# Antibody variants against an Immunity protein 35 domain-containing protein

The target is an Immunity protein 35 domain-containing protein: MLFQDAYEAAQRYLDEHMRSTHKMEIVVASCAEYPGAWVFGYNTRRFLADGDLMATLVGNGPVVVPKDGGAIYLGSSASPIADQLA

The starting antibody Fv, numbered sequentially along each chain: VH: QVQLQQSGPRLVRPSQTLSLTCAISGDSGSSSYSDYSWIRQSPSRGLEWLGRTAIGENRRNDYAVSVKSRITVNPDTSRNQFTLQLNSVTPEDTALYYCARLHAAFGVPSLAFGYWGQGTLVTVSS VL: QSALTQPASVSGSPGQSITISCTGTSSNIGGYDFVSWYQQHPDKAPKVLLYEVNKRASGVSSRFSGSKSGNTASLTISGLQAEDQADYHCSSPANSTSFVFGGGTKLTVL

Modelled complex:
């Protein structure tokens, strides 16, 4: 799975599951490649672009895009994603 | 994994400028946001947050009221580092200085200092 | 003067539970769910234990737990062990731009 395919899948996931119910603009903030998955962080543009601490999302886990074509899911916010993917 | 390595002089004379550097190494992915702080510790004051530099599409610097008139925190993204400058120091600025990074990678909003430098004891004395 | 108030010291015996309080105001602890706790052994940098009131950092024992009620956050250490002897610090955002720390608590394990 190419990065571009994973990125577009993550964006569709955010459209369907996060942006539909949130009032602030949500953007992809980071990406990391793991042996079995691409992992995308996200938050509000106001937090990420402007450093407004009060604009941050609370308890959001990253979007995990499995390279094998498995279902896209949210990682847990309770632990580092690397530990969850091992 | 992010690592923070501090450098700078350990002895500064009163009225001079205290300057410290924090070098950043390691990376767990690509990110458009980073948030670094300077925090100091003394027996009389405990841990004291001094200021931050947040780097996203826009840069933002914020400082504690107690030092706001004397402090500058500057990123140097070309060298993967950031600096503290504290002007007009007095013996009350003697402390163990830490740099730290806010943990916000991968969209996990902890607003906690997940990464700390090793600390630099700075003595302000004649 | 720390912006957040912690007891200067607490003590306990191995196997006991102890609780360390961190009291602020509606502008910091009471206004945010982002209380964090740090453990600091002598001559070491602080290490994050808990974030977002009650979430454990990677590798932190489930013996460490956190809670918040109004303007007071609490760190509870159950099954106290000798290696838990350290200084403990709390922190919170104080507004949209800044952070504050507690004065620190020295935990002695007897």
């Amino acid at each position: 799975m190419l990065f571009q395919d994973a990125y577009e899948a993550a964006q569709r996931y955010l459209d369907e599951h996060m942006r539909s119910t949130h009032k602030m603009e949500i953007v992809v903030a980071s990406c990391a490649e793991y042996p079995g998955a691409w992992v995308f962080g996200y938050n509000t543009r106001r937090f990420l672009a402007d450093g407004d601490l009060m604009a941050t999302l609370v308890g959001n886990g990253p979007v995990v895009v499995p390279k094998d074509g498995g279902a896209i899911y949210l990682g847990s916010s309770a632990s580092p994603i690397a530990d969850q993917l091992a | 994994q992010v690592q923070l390595q501090q450098s700078g002089p350990r002895l500064v004379r009163p009225s001079q400028t205290l300057s410290l550097t924090c070098a950043i190494s390691g990376d767990s992915g690509s990110s458009s946001y980073s948030d670094y702080s300077w925090i100091r510790q003394s027996p009389s004051r405990g841990l004291e947050w001094l200021g931050r530099t947040a780097i996203g599409e826009n840069r933002r610097n914020d400082y504690a009221v107690s030092v706001k008139s004397r402090i500058t925190v500057n990123p140097d993204t070309s060298r993967n580092q950031f600096t503290l400058q504290l002007n007009s120091v007095t013996p009350e600025d003697t402390a163990l200085y830490y740099c730290a990074r806010l943990h916000a990678a991968f969209g996990v909003p902890s607003l906690a200092f997940g990464y700390w430098g090793q600390g630099t004891l700075v003595t302000v004395s004649s | 003067q720390s912006a957040l108030t912690q007891p200067a010291s607490v003590s306990g015996s191995p196997g006991q539970s102890i609780t360390i309080s961190c009291t602020g105001t509606s502008s910091n602890i009471g206004g945010y769910d982002f209380v964090s706790w740090y453990q600091q052994h002598p001559d070491k940098a602080p290490k994050v234990l808990l974030y977002e009131v009650n979430k454990r950092a990677s590798g932190v024992s489930s013996r460490f737990s956190g809670s918040k009620s109004g303007n007071t956050a609490s760190l509870t250490i159950s099954g106290l062990q000798a290696e838990d002897q350290a200084d403990y610090h709390c922190s919170s955002p104080a507004n949209s731009t800044s952070f504050v720390f507690g004065g620190g608590t020295k935990l002695t394990v007897l």

All structures and binding outcomes here are computed predictions, not laboratory measurements.

1. Q: What does heavy-chain Tyr33Phe do in CDR-H1? A: Predicted binding is essentially unchanged, so the starting design remains the template, the best design so far. With or without the hydroxyl, the antibody has no reliable placement on the target, leaving no contacts to interpret.

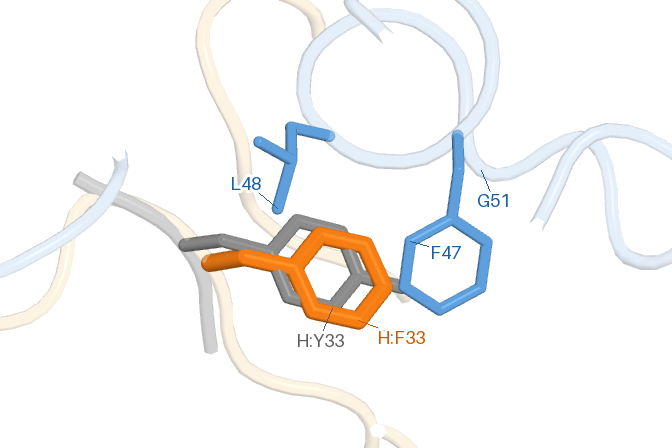
Heavy-chain Tyr33Phe, with the old side chain in gray, the new one in orange, and target Phe47, Leu48 and Gly51 in blue. These views use one predicted model apiece and draw its polar contacts as dashes; the text counts only contacts that most of the models share.

2. Q: How does heavy-chain Arg52Tyr fare in CDR-H2? A: Computed binding goes down, and Arg52 stays. A flexible, positively charged side chain gives way to a neutral ring, but both complexes are too uncertain to show why that matters.

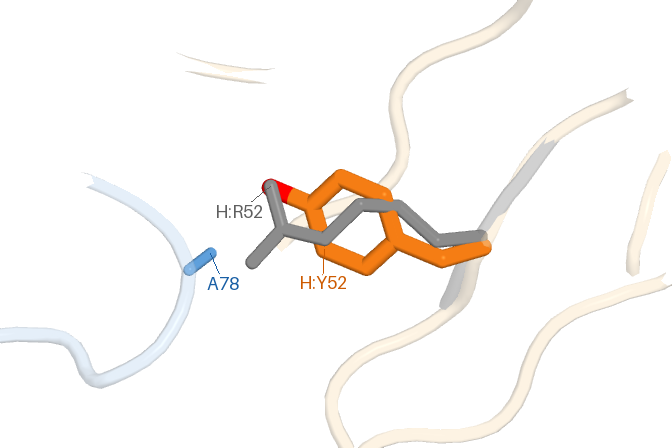
Heavy-chain Arg52Tyr near target Ala78, with the old antibody superimposed on the new pose.

3. Q: What about light-chain Asn95Met in CDR-L3? A: The predicted effect is negative, so the change is dropped. Methionine is longer and less polar than asparagine, though without a dependable structure the cause remains open.

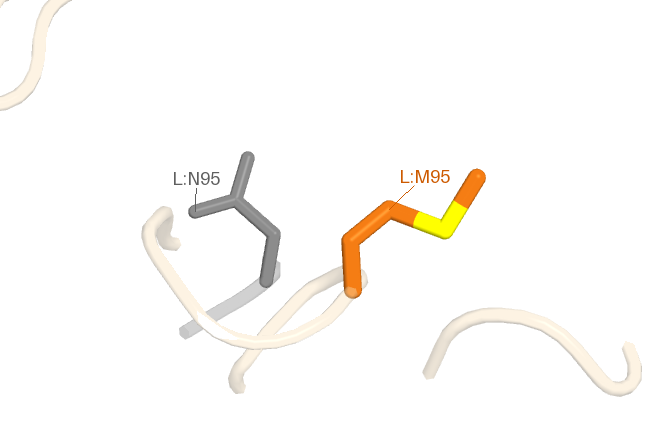
Light-chain Asn95Met, with no target residue close enough to draw.

4. Q: What happens with heavy-chain Leu111Trp in CDR-H3? A: The modelled interaction gets weaker, and the template keeps leucine. The bulky indole may be hard to accommodate, but neither version docks convincingly enough to check.

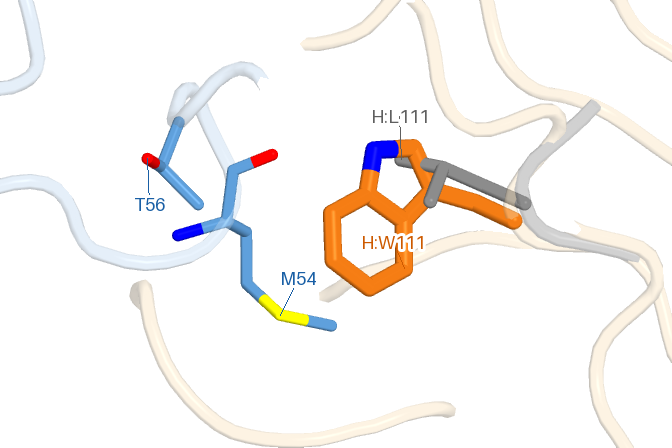
Heavy-chain Leu111Trp beside target Met54 and Thr56, with the old antibody overlaid on the new pose.

5. Q: How does light-chain Ser96Leu in CDR-L3 compare? A: Predicted binding is reduced, so serine remains. Leucine adds bulk and removes a hydroxyl that can form hydrogen bonds, but the binding geometry is unresolved on both sides of the change.

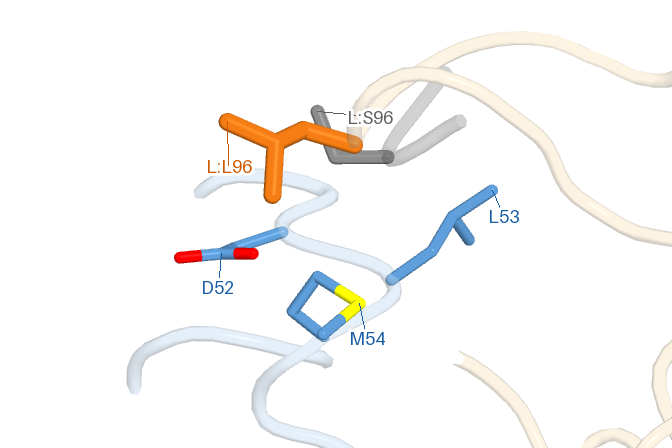
Light-chain Ser96Leu with target Asp52, Leu53 and Met54.

6. Q: What does heavy-chain Leu111Phe do? A: It is predicted to destabilize the complex and is set aside. There is still no trustworthy pose, although the shared outcome of phenylalanine and tryptophan suggests that aromatic bulk suits this position poorly.

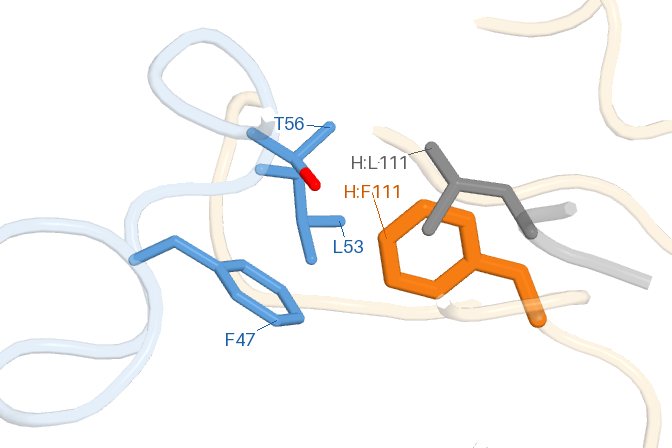
Heavy-chain Leu111Phe with target Phe47, Leu53 and Thr56.

7. Q: And heavy-chain Leu111Pro? A: Predicted binding is improved, and this variant becomes the template. The antibody now settles into a credible pose, with Pro111 resting against target Thr56. Proline is compact and restricts the backbone, so it may shape CDR-H3 to fit in a way that leucine and the aromatics do not.

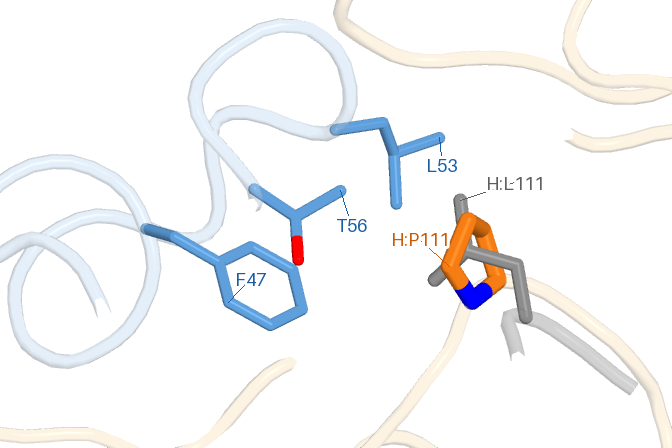
Heavy-chain Leu111Pro with target Phe47, Leu53 and Thr56.

8. Q: What follows from light-chain Tyr32Arg in CDR-L1? A: Computed binding goes up, and the change is carried forward. Tyrosine simply lies against target Met54, whereas arginine keeps that contact and hydrogen-bonds to the backbone of target Met54 and Thr56. Its long reach and multiple donors probably suit the carbonyls there. Elsewhere, light-chain Ser96 trades packing against target Met54 for a hydrogen bond to target Asp52, and heavy-chain Glu57 loses a backbone hydrogen bond with target Ala49.

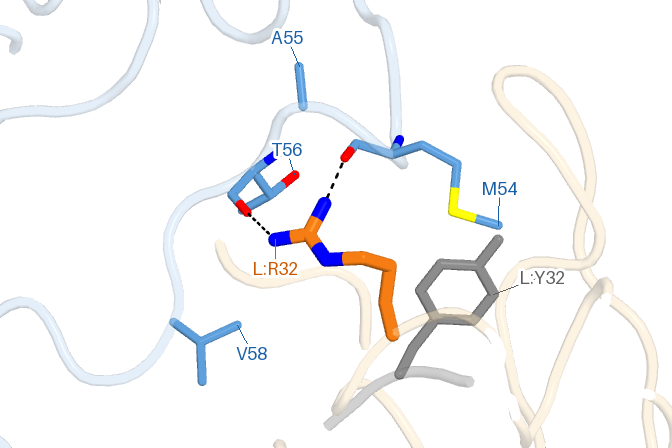
Light-chain Tyr32Arg with target Met54, Ala55, Thr56 and Val58.

9. Q: How does light-chain Asn54Ser fare in CDR-L2? A: The predicted effect is neutral, and the template stands. Neither side chain makes a consistent contact with the target, which probably explains the indifference.

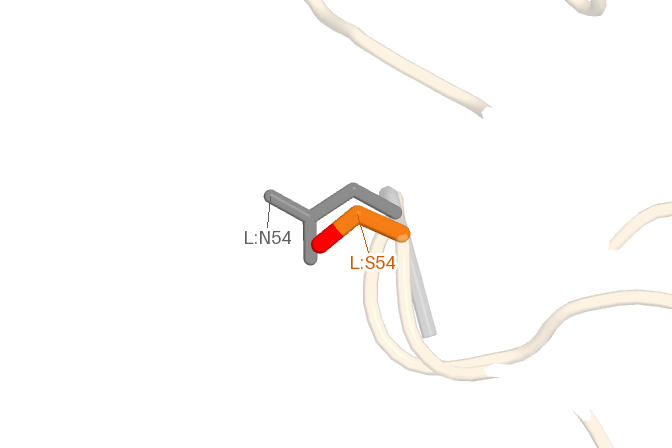
Light-chain Asn54Ser, with no target residue near enough to show.

10. Q: What about heavy-chain Phe106Tyr in CDR-H3? A: Computed binding stays about level, so Phe106 is retained. Both residues sit against target Pro62, Ser77 and Ile81 and hydrogen-bond through their own backbone to target Ser30. Tyrosine adds packing with target Ser79 and Pro80, plus hydrogen bonds to the backbone of target Ser76 and Ser79. These gains may only repay the cost of stripping water from its hydroxyl.

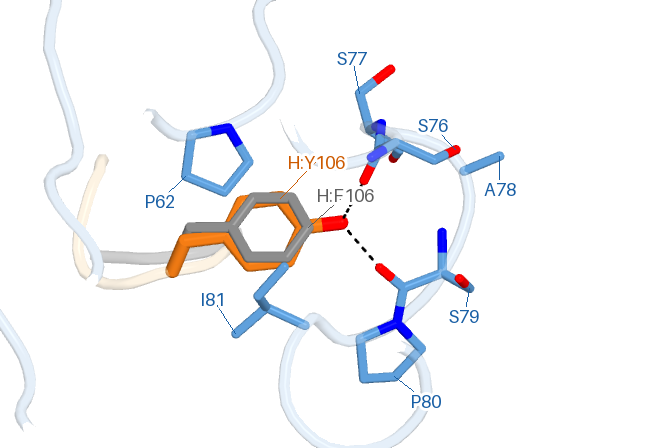
Heavy-chain Phe106Tyr with target Pro62 and the stretch from Ser76 to Ile81.

11. Q: What does light-chain Phe99Gln do in CDR-L3? A: The modelled interaction is about as strong as before, and the change is not kept. Phenylalanine leans on target Leu53, which glutamine only grazes. Light-chain Ser96 gains packing against target Asp52, while heavy-chain Arg60 loses it against target Gly51. The ring's contact appears dispensable, or its loss is offset.

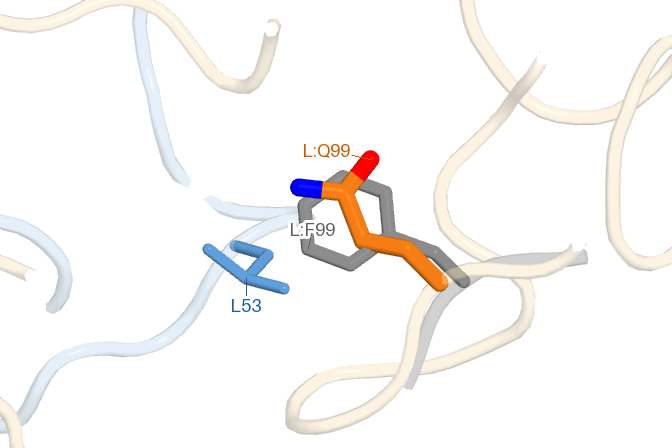
Light-chain Phe99Gln beside target Leu53.

12. Q: What happens with heavy-chain Phe106Asp? A: Predicted binding is effectively unchanged, leaving the template as it is. Aspartate gives up the contacts with target Ser30, Pro62 and Ser77, but touches target Pro80 and Ile81 and hydrogen-bonds to the latter's backbone. Nearby, heavy-chain Pro109 picks up target Leu48, and heavy-chain Val108 loses target Asn43. Since three different side chains perform alike, this site seems to accept several arrangements.

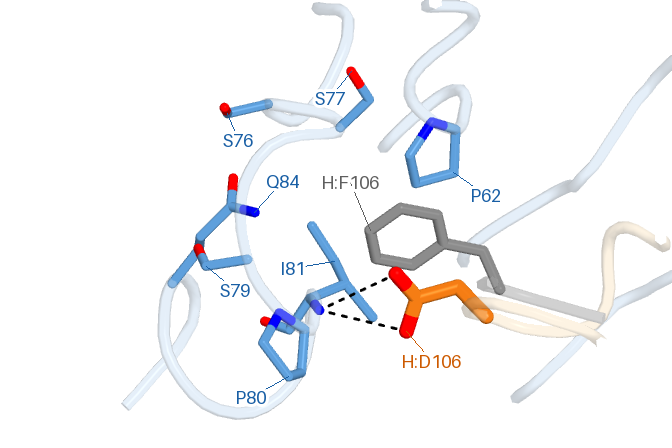
Heavy-chain Phe106Asp with target Pro62, Ser76, Ser77, Ser79, Pro80, Ile81 and Gln84.

13. Q: How does heavy-chain Pro109Arg in CDR-H3 compare? A: Computed binding goes down sharply, and proline stays. Pro109 nestles against target Phe47, while with arginine the antibody can no longer be placed reliably. A long, charged side chain probably fits this hydrophobic spot badly, and losing proline may also loosen the loop.

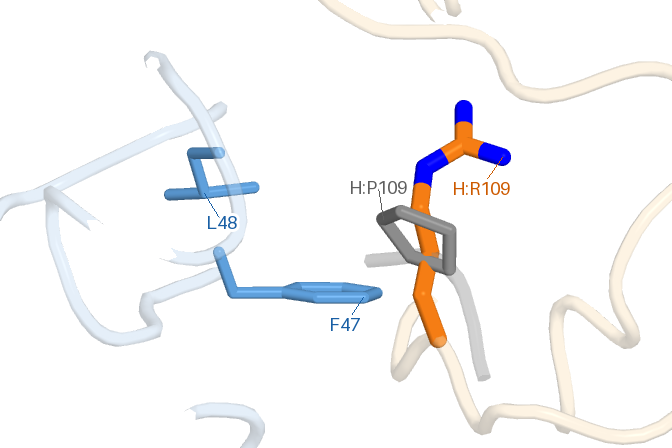
Heavy-chain Pro109Arg with target Phe47 and Leu48.

14. Q: What follows from light-chain Ser96Tyr? A: The modelled interaction gets weaker, so the template keeps Ser96. Serine hydrogen-bonds to target Asp52 and pairs backbone to backbone with target Leu53. Tyrosine loses both bonds and lies against target Met54 instead. Together with the earlier leucine variant, this suggests a preference for a small polar residue.

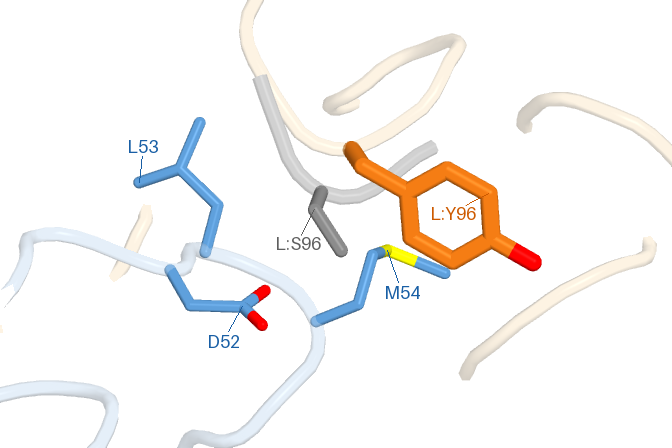
Light-chain Ser96Tyr with target Asp52, Leu53 and Met54.

15. Q: What about light-chain Phe34Leu in CDR-L1? A: It is predicted to stabilize the complex greatly and joins the template. Both side chains contact target Thr56 and Val58. Meanwhile, heavy-chain Pro109 gains target Leu48, and heavy-chain Tyr33 loses target Phe47. These small shifts do not explain so large an effect, though the smaller, more flexible leucine may let the surfaces fit more closely.

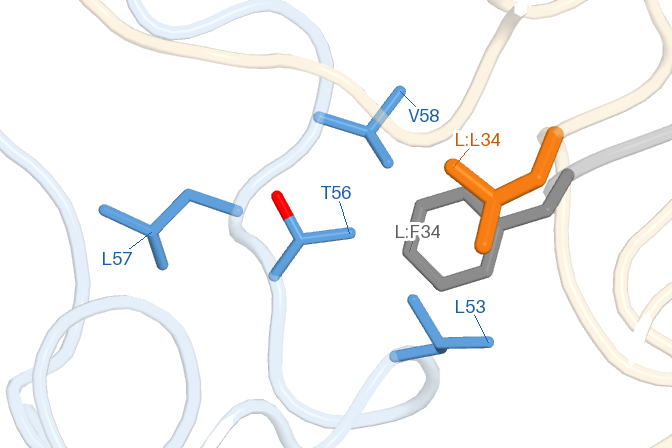
Light-chain Phe34Leu with target Leu53, Thr56, Leu57 and Val58.

16. Q: How does heavy-chain Ser31Tyr fare in CDR-H1? A: Computed binding hardly moves, and serine is retained. It has no lasting contact with the target, and even the larger tyrosine merely brushes target Ala29, suggesting a position at the rim of the interface.

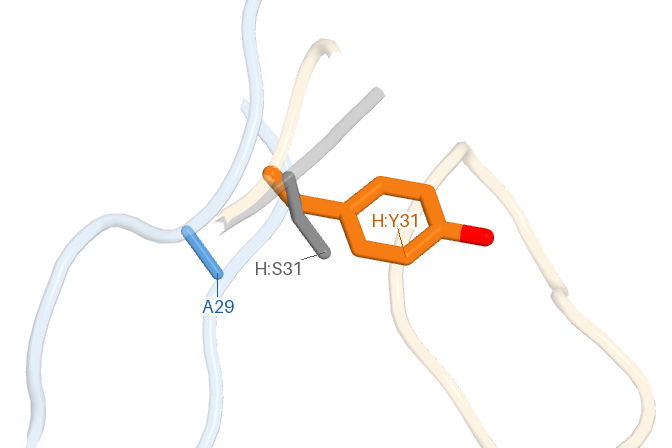
Heavy-chain Ser31Tyr near target Ala29.

17. Q: What does heavy-chain Ser110Thr do in CDR-H3? A: The predicted effect is positive, and the change is kept. Both residues only skim target Phe47, so the benefit looks indirect. Heavy-chain Tyr33 gains packing with target Ala29 and Ala49 while leaving target Gly51, and heavy-chain Val108 also reaches target Ala29. Threonine's branched side chain may steady the loop and help its neighbours settle.

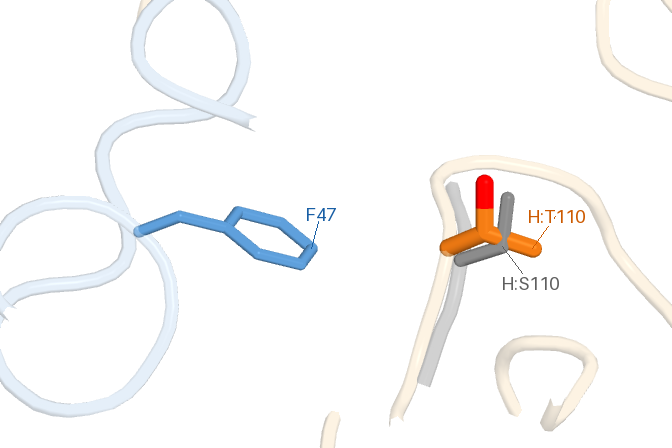
Heavy-chain Ser110Thr beside target Phe47.

The best design combines heavy-chain Ser110Thr/Leu111Pro with light-chain Tyr32Arg/Phe34Leu. Its predicted binding is greatly improved over the start, and its interface is modelled with confidence.

Its sequence: VH: QVQLQQSGPRLVRPSQTLSLTCAISGDSGSSSYSDYSWIRQSPSRGLEWLGRTAIGENRRNDYAVSVKSRITVNPDTSRNQFTLQLNSVTPEDTALYYCARLHAAFGVPTPAFGYWGQGTLVTVSS VL: QSALTQPASVSGSPGQSITISCTGTSSNIGGRDLVSWYQQHPDKAPKVLLYEVNKRASGVSSRFSGSKSGNTASLTISGLQAEDQADYHCSSPANSTSFVFGGGTKLTVL

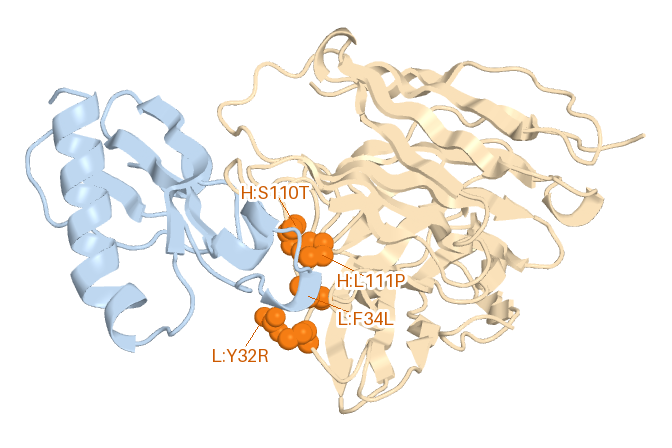
The whole final complex, with the target in pale blue, the antibody in pale orange and the side chains that differ from the start as orange spheres.

On this target, the predictions favor compact, nonpolar side chains over the hydrophobic patch formed by its Phe47, Leu48 and Leu53. Heavy-chain Leu102, Val108, Pro109 and Pro111 cover that surface. Both prolines outperform the alternatives tried, and threonine between them seems to help indirectly. Against target Thr56 and Val58, leucine is strongly preferred to phenylalanine at light-chain position 34.

Around this patch, the modelled interface uses hydrogen bonds, many to the target's backbone. Light-chain Arg32 offers a long donor to target Met54 and Thr56, heavy-chain Arg52 does the same for target Gly51, and the small light-chain Ser96 bonds to target Asp52 and Leu53. Heavy-chain Asn58 and Arg60 and light-chain Glu52 add further bonds, though no variant tests them.

Heavy-chain positions 31 and 106 and light-chain positions 54 and 99 tolerate the changes tried, with no predicted gain even where contacts are added. The predictions argue against aromatics at heavy-chain 111, tyrosine at heavy-chain 52, methionine at light-chain 95, bulky residues at light-chain 96 and, above all, arginine in place of heavy-chain Pro109.